Client: My target is a DUF192 domain-containing protein from Peptoclostridium, possibly just one domain of it.

Target sequence: MKIKVAGEELILFSRARLANSFFKRFRGLMGIKGLPEGECLVITPCSSIHTFFMKFAIDAAFVDKDMRVLKIVKELRPGNTVMPVKGAYSVIEADSRFSPMKGLNVGDMLKLIDE

Starting 94-residue minibinder: GKEKYSISYPVLLNASAEEAIKEYPKLPSVEFKSKEEAEKKFEALKAYVKLFDKDAEVEEKEKKDKDGNPLKVLEIRRGDEKMVFVARLEKVEQ

Here is the predicted structure of the unmutated complex.
Amino acid sequence: MKIKVAGEELILFSRARLANSFFKRFRGLMGIKGLPEGECLVITPCSSIHTFFMKFAIDAAFVDKDMRVLKIVKELRPGNTVMPVKGAYSVIEADSRFSPMKGLNVGDMLKLIDE
Amino acid sequence: GKEKYSISYPVLLNASAEEAIKEYPKLPSVEFKSKEEAEKKFEALKAYVKLFDKDAEVEEKEKKDKDGNPLKVLEIRRGDEKMVFVARLEKVEQ
Repeated sequence: MKIKVAGEELILFSRARLANSFFKRFRGLMGIKGLPEGECLVITPCSSIHTFFMKFAIDAAFVDKDMRVLKIVKELRPGNTVMPVKGAYSVIEADSRFSPMKGLNVGDMLKLIDE
Repeated sequence: GKEKYSISYPVLLNASAEEAIKEYPKLPSVEFKSKEEAEKKFEALKAYVKLFDKDAEVEEKEKKDKDGNPLKVLEIRRGDEKMVFVARLEKVEQ
């Protein structure tokens, strides 16, 4: 799966992976050393995240069911939590070192592109 | 030897507390320089589970490693899935 901002040509993430079981959703990215540029984890359903026991900082975009960005947290370091975001249905997590979320704004519409 | 406070986290789906404790020295973990810091993180993890998923069940247990040293275990259950965190929150006696 890929993710882009609606109405824009550039791909935001070229490889989006889905976490939709409880174990995968809670584990998230624990224990791995990072994610490559262009990769993200989409956690669904999800309105709150943690970075307990992670090895790298993440950028996270909270989106509603229509993939509208509700909140962006940048450089969230290991050992932290983000309180539930009202209206959020999914969270998109990326490695802060390579994250394209610097160009993302609250209110942007994202689009999943299935290959 | 050196005393370390730590919280290890599950990489194995559905491991029992006993299985996780047996593997504890080899599990991926985070180390803490003080008891207070480790306890704060353990309590934060425990408190966070319900915020993450209201249907998750959380149980804290007091256990011991193979040498009789105290460990805490946090078991988290949701449907057919279980995960276990193992924590060293007390000094290891020499």

How does the binder sit?

Consultant: Its second helix, neighbouring strands and loops cover an aromatic surface formed by target F22, F23, F26, F52 and F53. Every structure and outcome here is computed, and none is measured.

Client: The first round is I7V/Y48E/A56Y/M83F. What happens?

Consultant: Binder I7 touches target F53, A56 meets target F22, and binder M83 covers target F22, F23 and F26. Binder Y48 lies against target F26, H50 and F52, hydrogen-bonding to target S48 and I49. The modelled interaction gets much weaker, with no reliable placement. Putting a charge among those rings is a plausible cause, though no replacement is isolated.

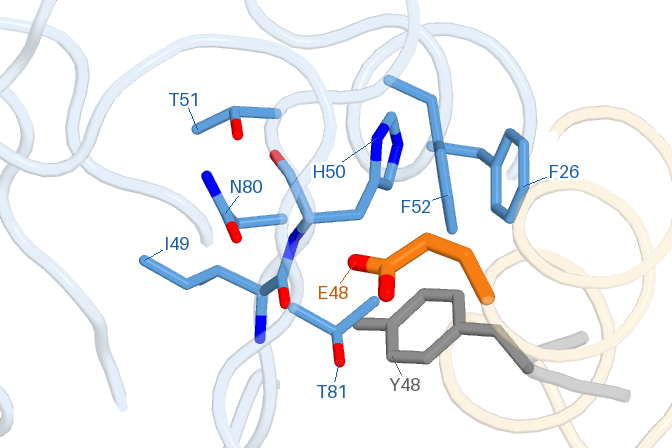
Y48E laid onto the parent's pose near target F26, H50 and F52, with the old side chain gray, the new one orange and target residues blue. These views use one predicted model apiece and draw its polar contacts as dashes; the text follows the consensus of the predictions, so the two can differ.

Client: And A44E/F52K/A56M/E81W?

Consultant: Binder A44 touches target F52, and A56 target F22. Binder F52 rests on target F22, R25 and F26, while E81 hydrogen-bonds to the target's F23 backbone. This is expected to reduce affinity sharply, and no dependable pose emerges. Lysine beside target R25 may be unfavorable, as may losing that bond.

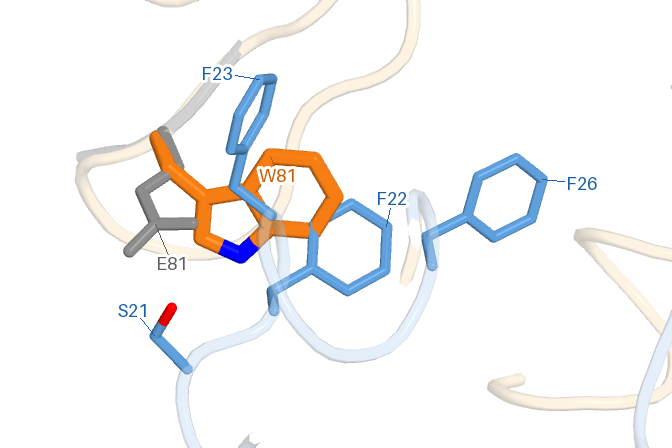
E81W laid onto the parent's pose beside target F22, F23 and F26.

Client: What about Y9W/A56F/R78E/E81Y?

Consultant: Binder Y9 lies on target M30, G31 and F53, A56 and R78 flank target F22, and E81 holds its backbone bond. The modelled interaction gets far weaker, leaving the pose uncertain. Three larger rings may crowd the site.

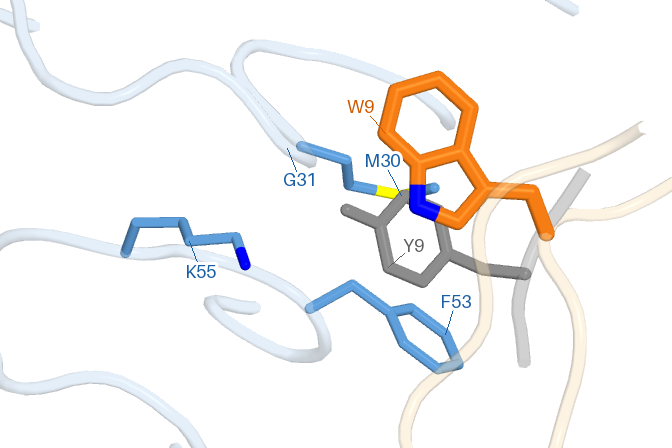
Y9W near target M30, G31 and F53.

Client: Y9A/L12F/K41A/F52L?

Consultant: Binder Y9 and F52 sit as before, L12 grazes target F23, and K41 bonds to the target's G79 backbone. The set is expected to reduce affinity. Binder F12 now rests on target F23 and L52 keeps its neighbours, but A9 makes little contact and A41 cannot hydrogen-bond. Binder Y48 also loses bonds to target S48 and I49, which may outweigh the gains.

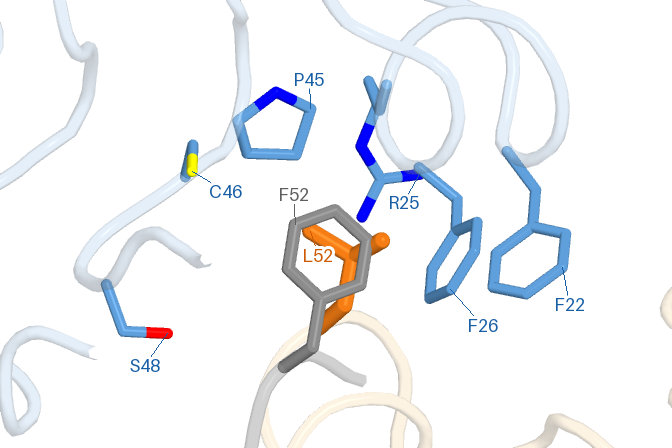
F52L beside target F22, R25 and F26.

Client: What does E81T do alone?

Consultant: It replaces the binder glutamate bonded to the target's F23 backbone. The modelled interaction gets weaker. Threonine only brushes target F22 and F23, and is probably too short to make the bond.

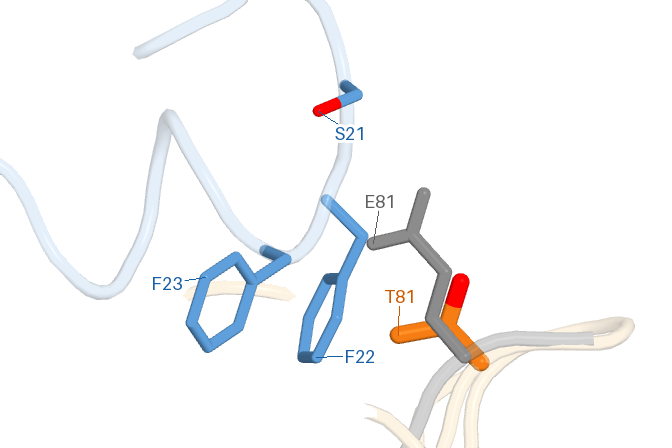
E81T near target S21, F22 and F23.

Client: And E81L?

Consultant: Swapping that same glutamate for leucine is expected to reduce affinity greatly, with no trustworthy pose. Leucine's side chain cannot hydrogen-bond. Taken with threonine, this suggests the position needs both reach and an acceptor, despite its aromatic surroundings.

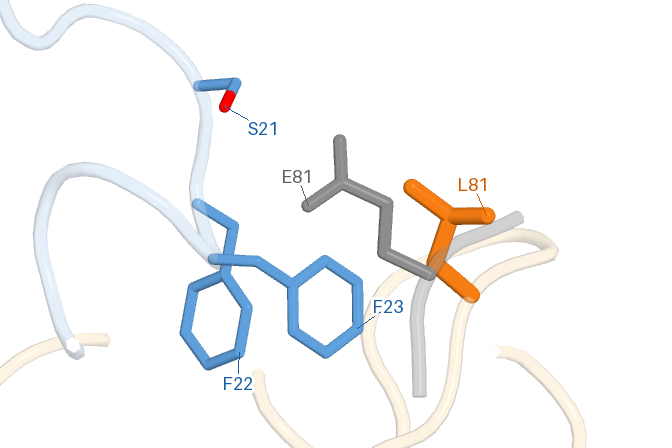
E81L near target S21, F22 and F23.

Client: How does V49I fare?

Consultant: Binder V49, on the second helix, touches target F26. The modelled interaction gets stronger, and V49I enters the parent. Isoleucine meets the same ring, its extra carbon probably filling the space better. Binder L12 also takes over from L13 against target F23.

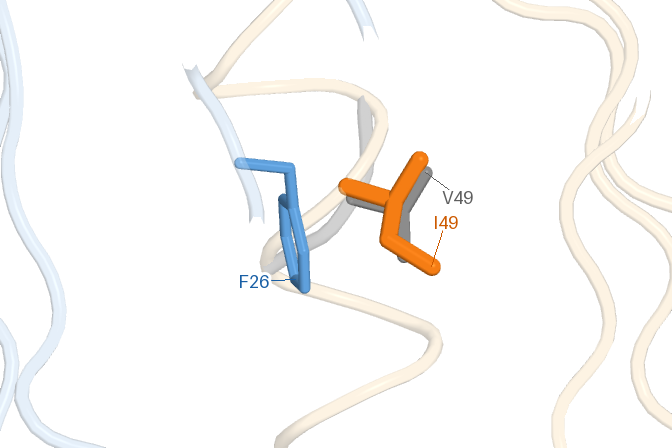
V49I against target F26.

Client: Y9E/L45I/F52L/F85Y?

Consultant: In this parent, binder Y9 also bonds to the target's F53 backbone. Binder L45 touches target F26 and F52, F85 touches target F26 and F53, and binder F52 covers target F22, R25 and F26. These replacements are expected to reduce affinity. Binder E9 keeps only target F53, and Y48 again loses bonds to target S48 and I49. Both rounds with F52L show that loss, hinting that the phenylalanine helps position Y48.

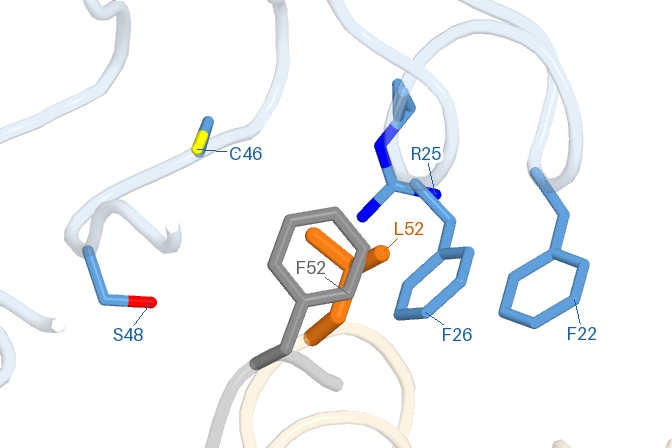
F52L near target F22, R25, F26 and S48.

Client: What about R78V?

Consultant: Binder R78 leans from a strand onto target F22. The modelled interaction gets weaker. Valine still reaches the ring, but binder A56 loses contact with it. Arginine's long side chain may enclose it better.

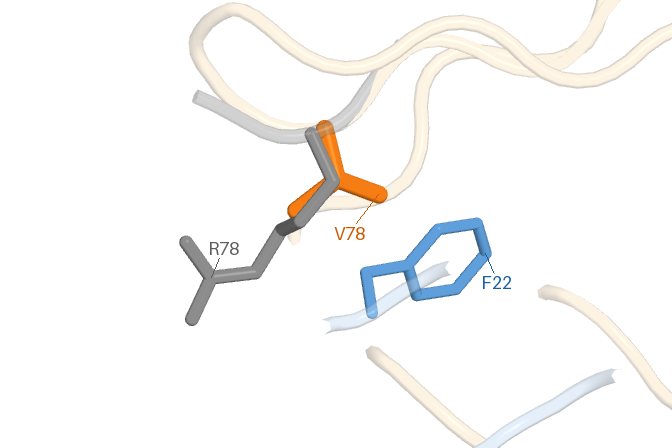
R78V beside target F22.

Client: S29A/Y48I/D53N/K54P?

Consultant: Binder S29 and K54 have no lasting target contact. Binder Y48 makes its ring contacts and hydrogen bonds, and D53 forms a salt bridge with target R25. The modelled interaction gets much weaker. Binder I48 touches only target F26 and H50, the bridge disappears, and binder F52 shifts off target F22 and R25. Losing two polar anchors could explain it.

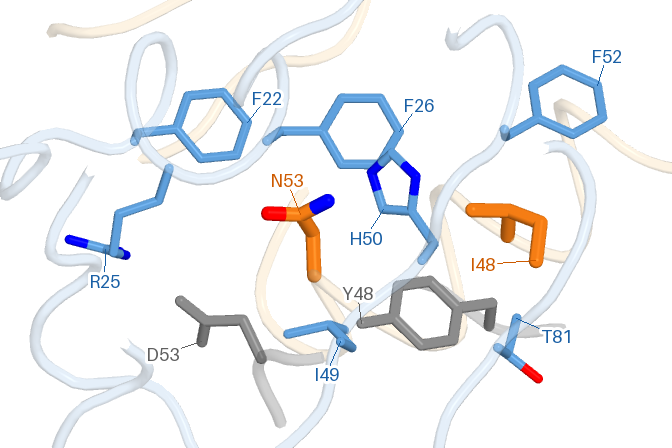
Y48I and D53N near target F22, R25, F26 and H50.

Client: And L12Y/Y48I/R78Q/F85Y?

Consultant: Binder L12 touches target F23, R78 target F22, and F85 target F26 and F53, while Y48 bonds to target S48 and I49. A large reduction in affinity is expected, and no convincing pose forms. Every round replacing binder Y48 has fared badly, though it never changes alone.

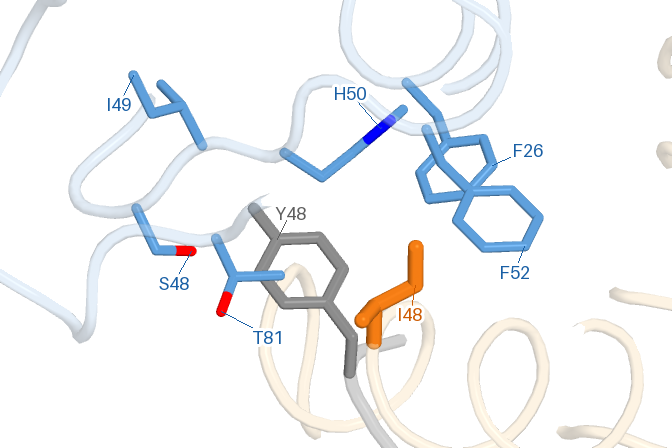
Y48I near target F26, S48, I49 and H50.

Client: What does D53N do by itself?

Consultant: Binder D53 touches target F22 and pairs with target R25. The modelled interaction gets far weaker, and the binder has no reliable placement. Asparagine is nearly the same shape but neutral, so the charge is probably what matters.

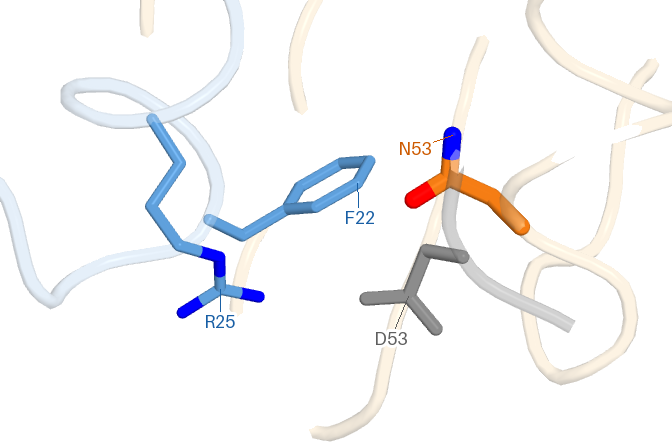
D53N beside target F22 and R25.

Client: S8A/Y9P/L12F/L45I?

Consultant: Binder S8 grazes target F53, Y9 covers target M30, G31 and F53, L12 meets target F23, and L45 touches target F26 and F52. Together these are expected to enhance affinity, and all join the parent. Binder P9 keeps only target F53, I45 meets target F52 and F53, and L13 returns to target F23 as F12 only skims it. The contacts don't clearly explain the gain, though proline may stiffen the loop.

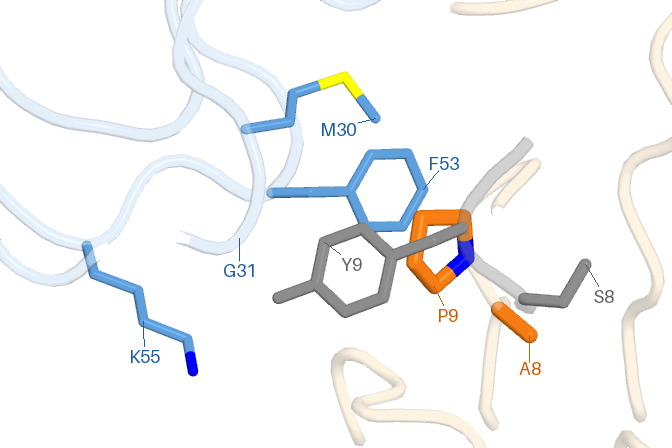
Y9P and S8A near target M30, G31 and F53.

Client: S34T/A44R/L51I/I76V?

Consultant: Binder S34 makes no persistent contact, A44 now just brushes target F52, L51 touches target M83, and I76 touches target F22. The modelled interaction gets stronger, so all four carry forward. Binder R44 bonds to target T81 and the G79 backbone, I51 adds target P84, and V76 keeps target F22. The added reach along this target loop may outweigh Y48's lost bond to the target's S48 backbone, but credit stays with the group.

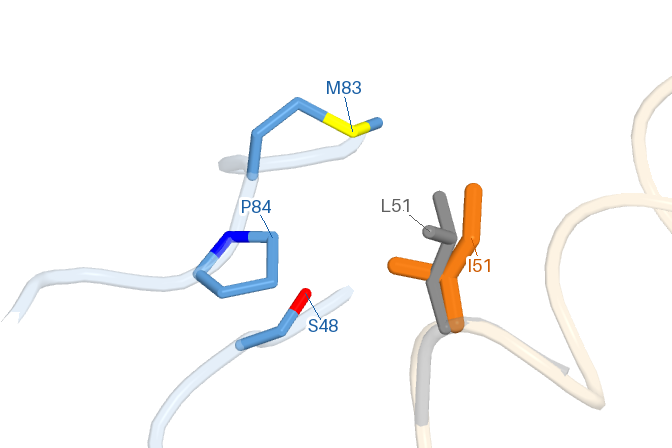
L51I near target S48, M83 and P84.

Client: What about A8L/I51V/F52Q/E81K?

Consultant: Binder A8 skims target F53, I51 touches target M83 and P84, and binder F52 covers target F22, R25 and F26. Binder E81 now bonds to the backbone of both target F22 and F23. This is expected to reduce affinity substantially. Binder Q52 makes only glancing contacts, V51 loses target M83, K81 makes neither bond, and Y48 loses its bond to target I49. Thinner packing and lost bonds probably both contribute.

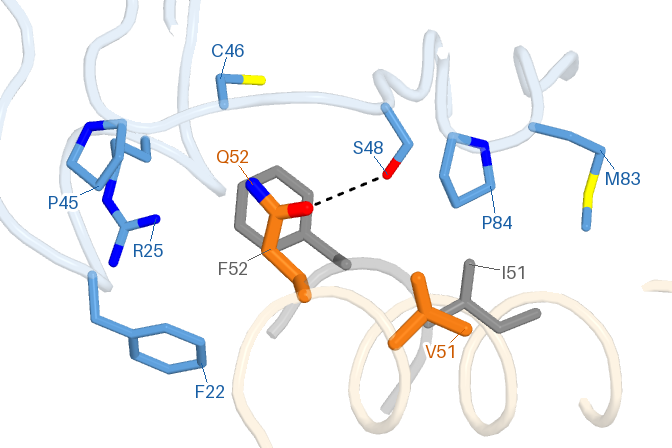
F52Q and I51V near target F22, R25, M83 and P84.

Client: A8S/N14E/A56L/K82M?

Consultant: Binder A8 grazes target F53, N14 and K82 graze target F23, and A56 touches target F22. The modelled interaction gets much weaker. Binder L56 still meets target F22, but D53 leaves that ring, R78 comes close to the like-charged target R25, and R44 loses both bonds. Leucine may crowd this corner, although its effect isn't isolated.

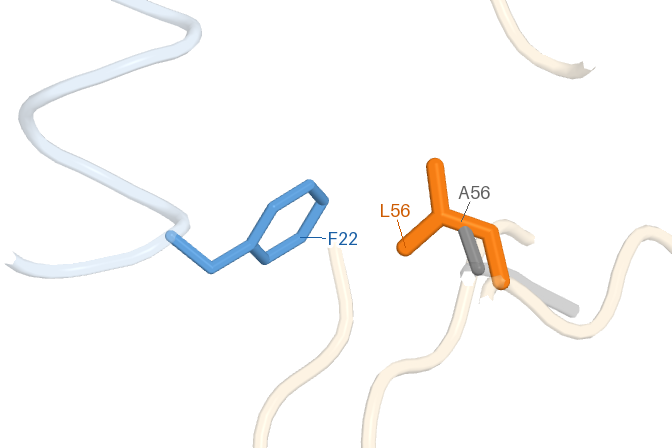
A56L beside target F22.

Client: Which design comes out best overall?

Consultant: The parent carrying S8A/Y9P/L12F/S34T/A44R/L45I/V49I/L51I/I76V. Its modelled interaction is far stronger than the starting design's, and its interface is confidently predicted.

Final sequence: GKEKYSIAPPVFLNASAEEAIKEYPKLPSVEFKTKEEAEKKFERIKAYIKIFDKDAEVEEKEKKDKDGNPLKVLEVRRGDEKMVFVARLEKVEQ

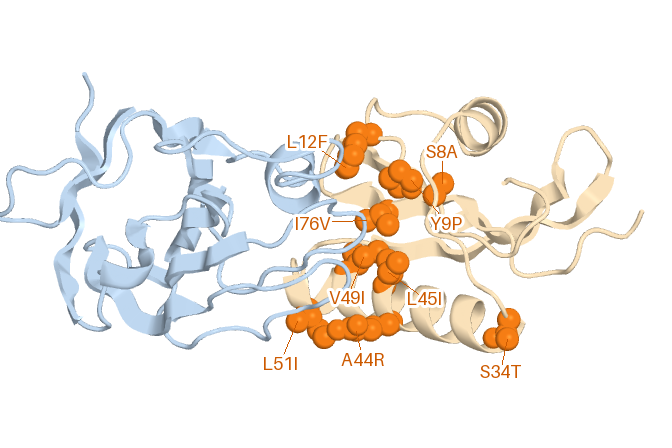
The final complex, with the target pale blue, the binder pale orange and side chains that differ from the start as orange spheres.

Client: So what does this target want from a binder?

Consultant: The predictions favor close hydrophobic packing held by well-placed polar groups. Single replacements give the clearest evidence: binder D53 supplies negative charge for target R25, E81 an acceptor for the target's F22 and F23 backbone, R78 a long side chain over target F22, and I49 a fuller fit against target F26.

Grouped replacements suggest keeping binder Y48 for its ring and hydrogen bonds, and binder F52 as an aromatic beside it. They also favor binder R44 reaching target G79 and T81, isoleucines at binder 45 and 51, and proline at binder 9. Avoid neutralizing binder D53, shortening R78, or putting a short or greasy residue at binder 81. Be wary of polar residues at binder 52 and of bulk at binder 56, since every round enlarging that alanine is expected to reduce affinity sharply.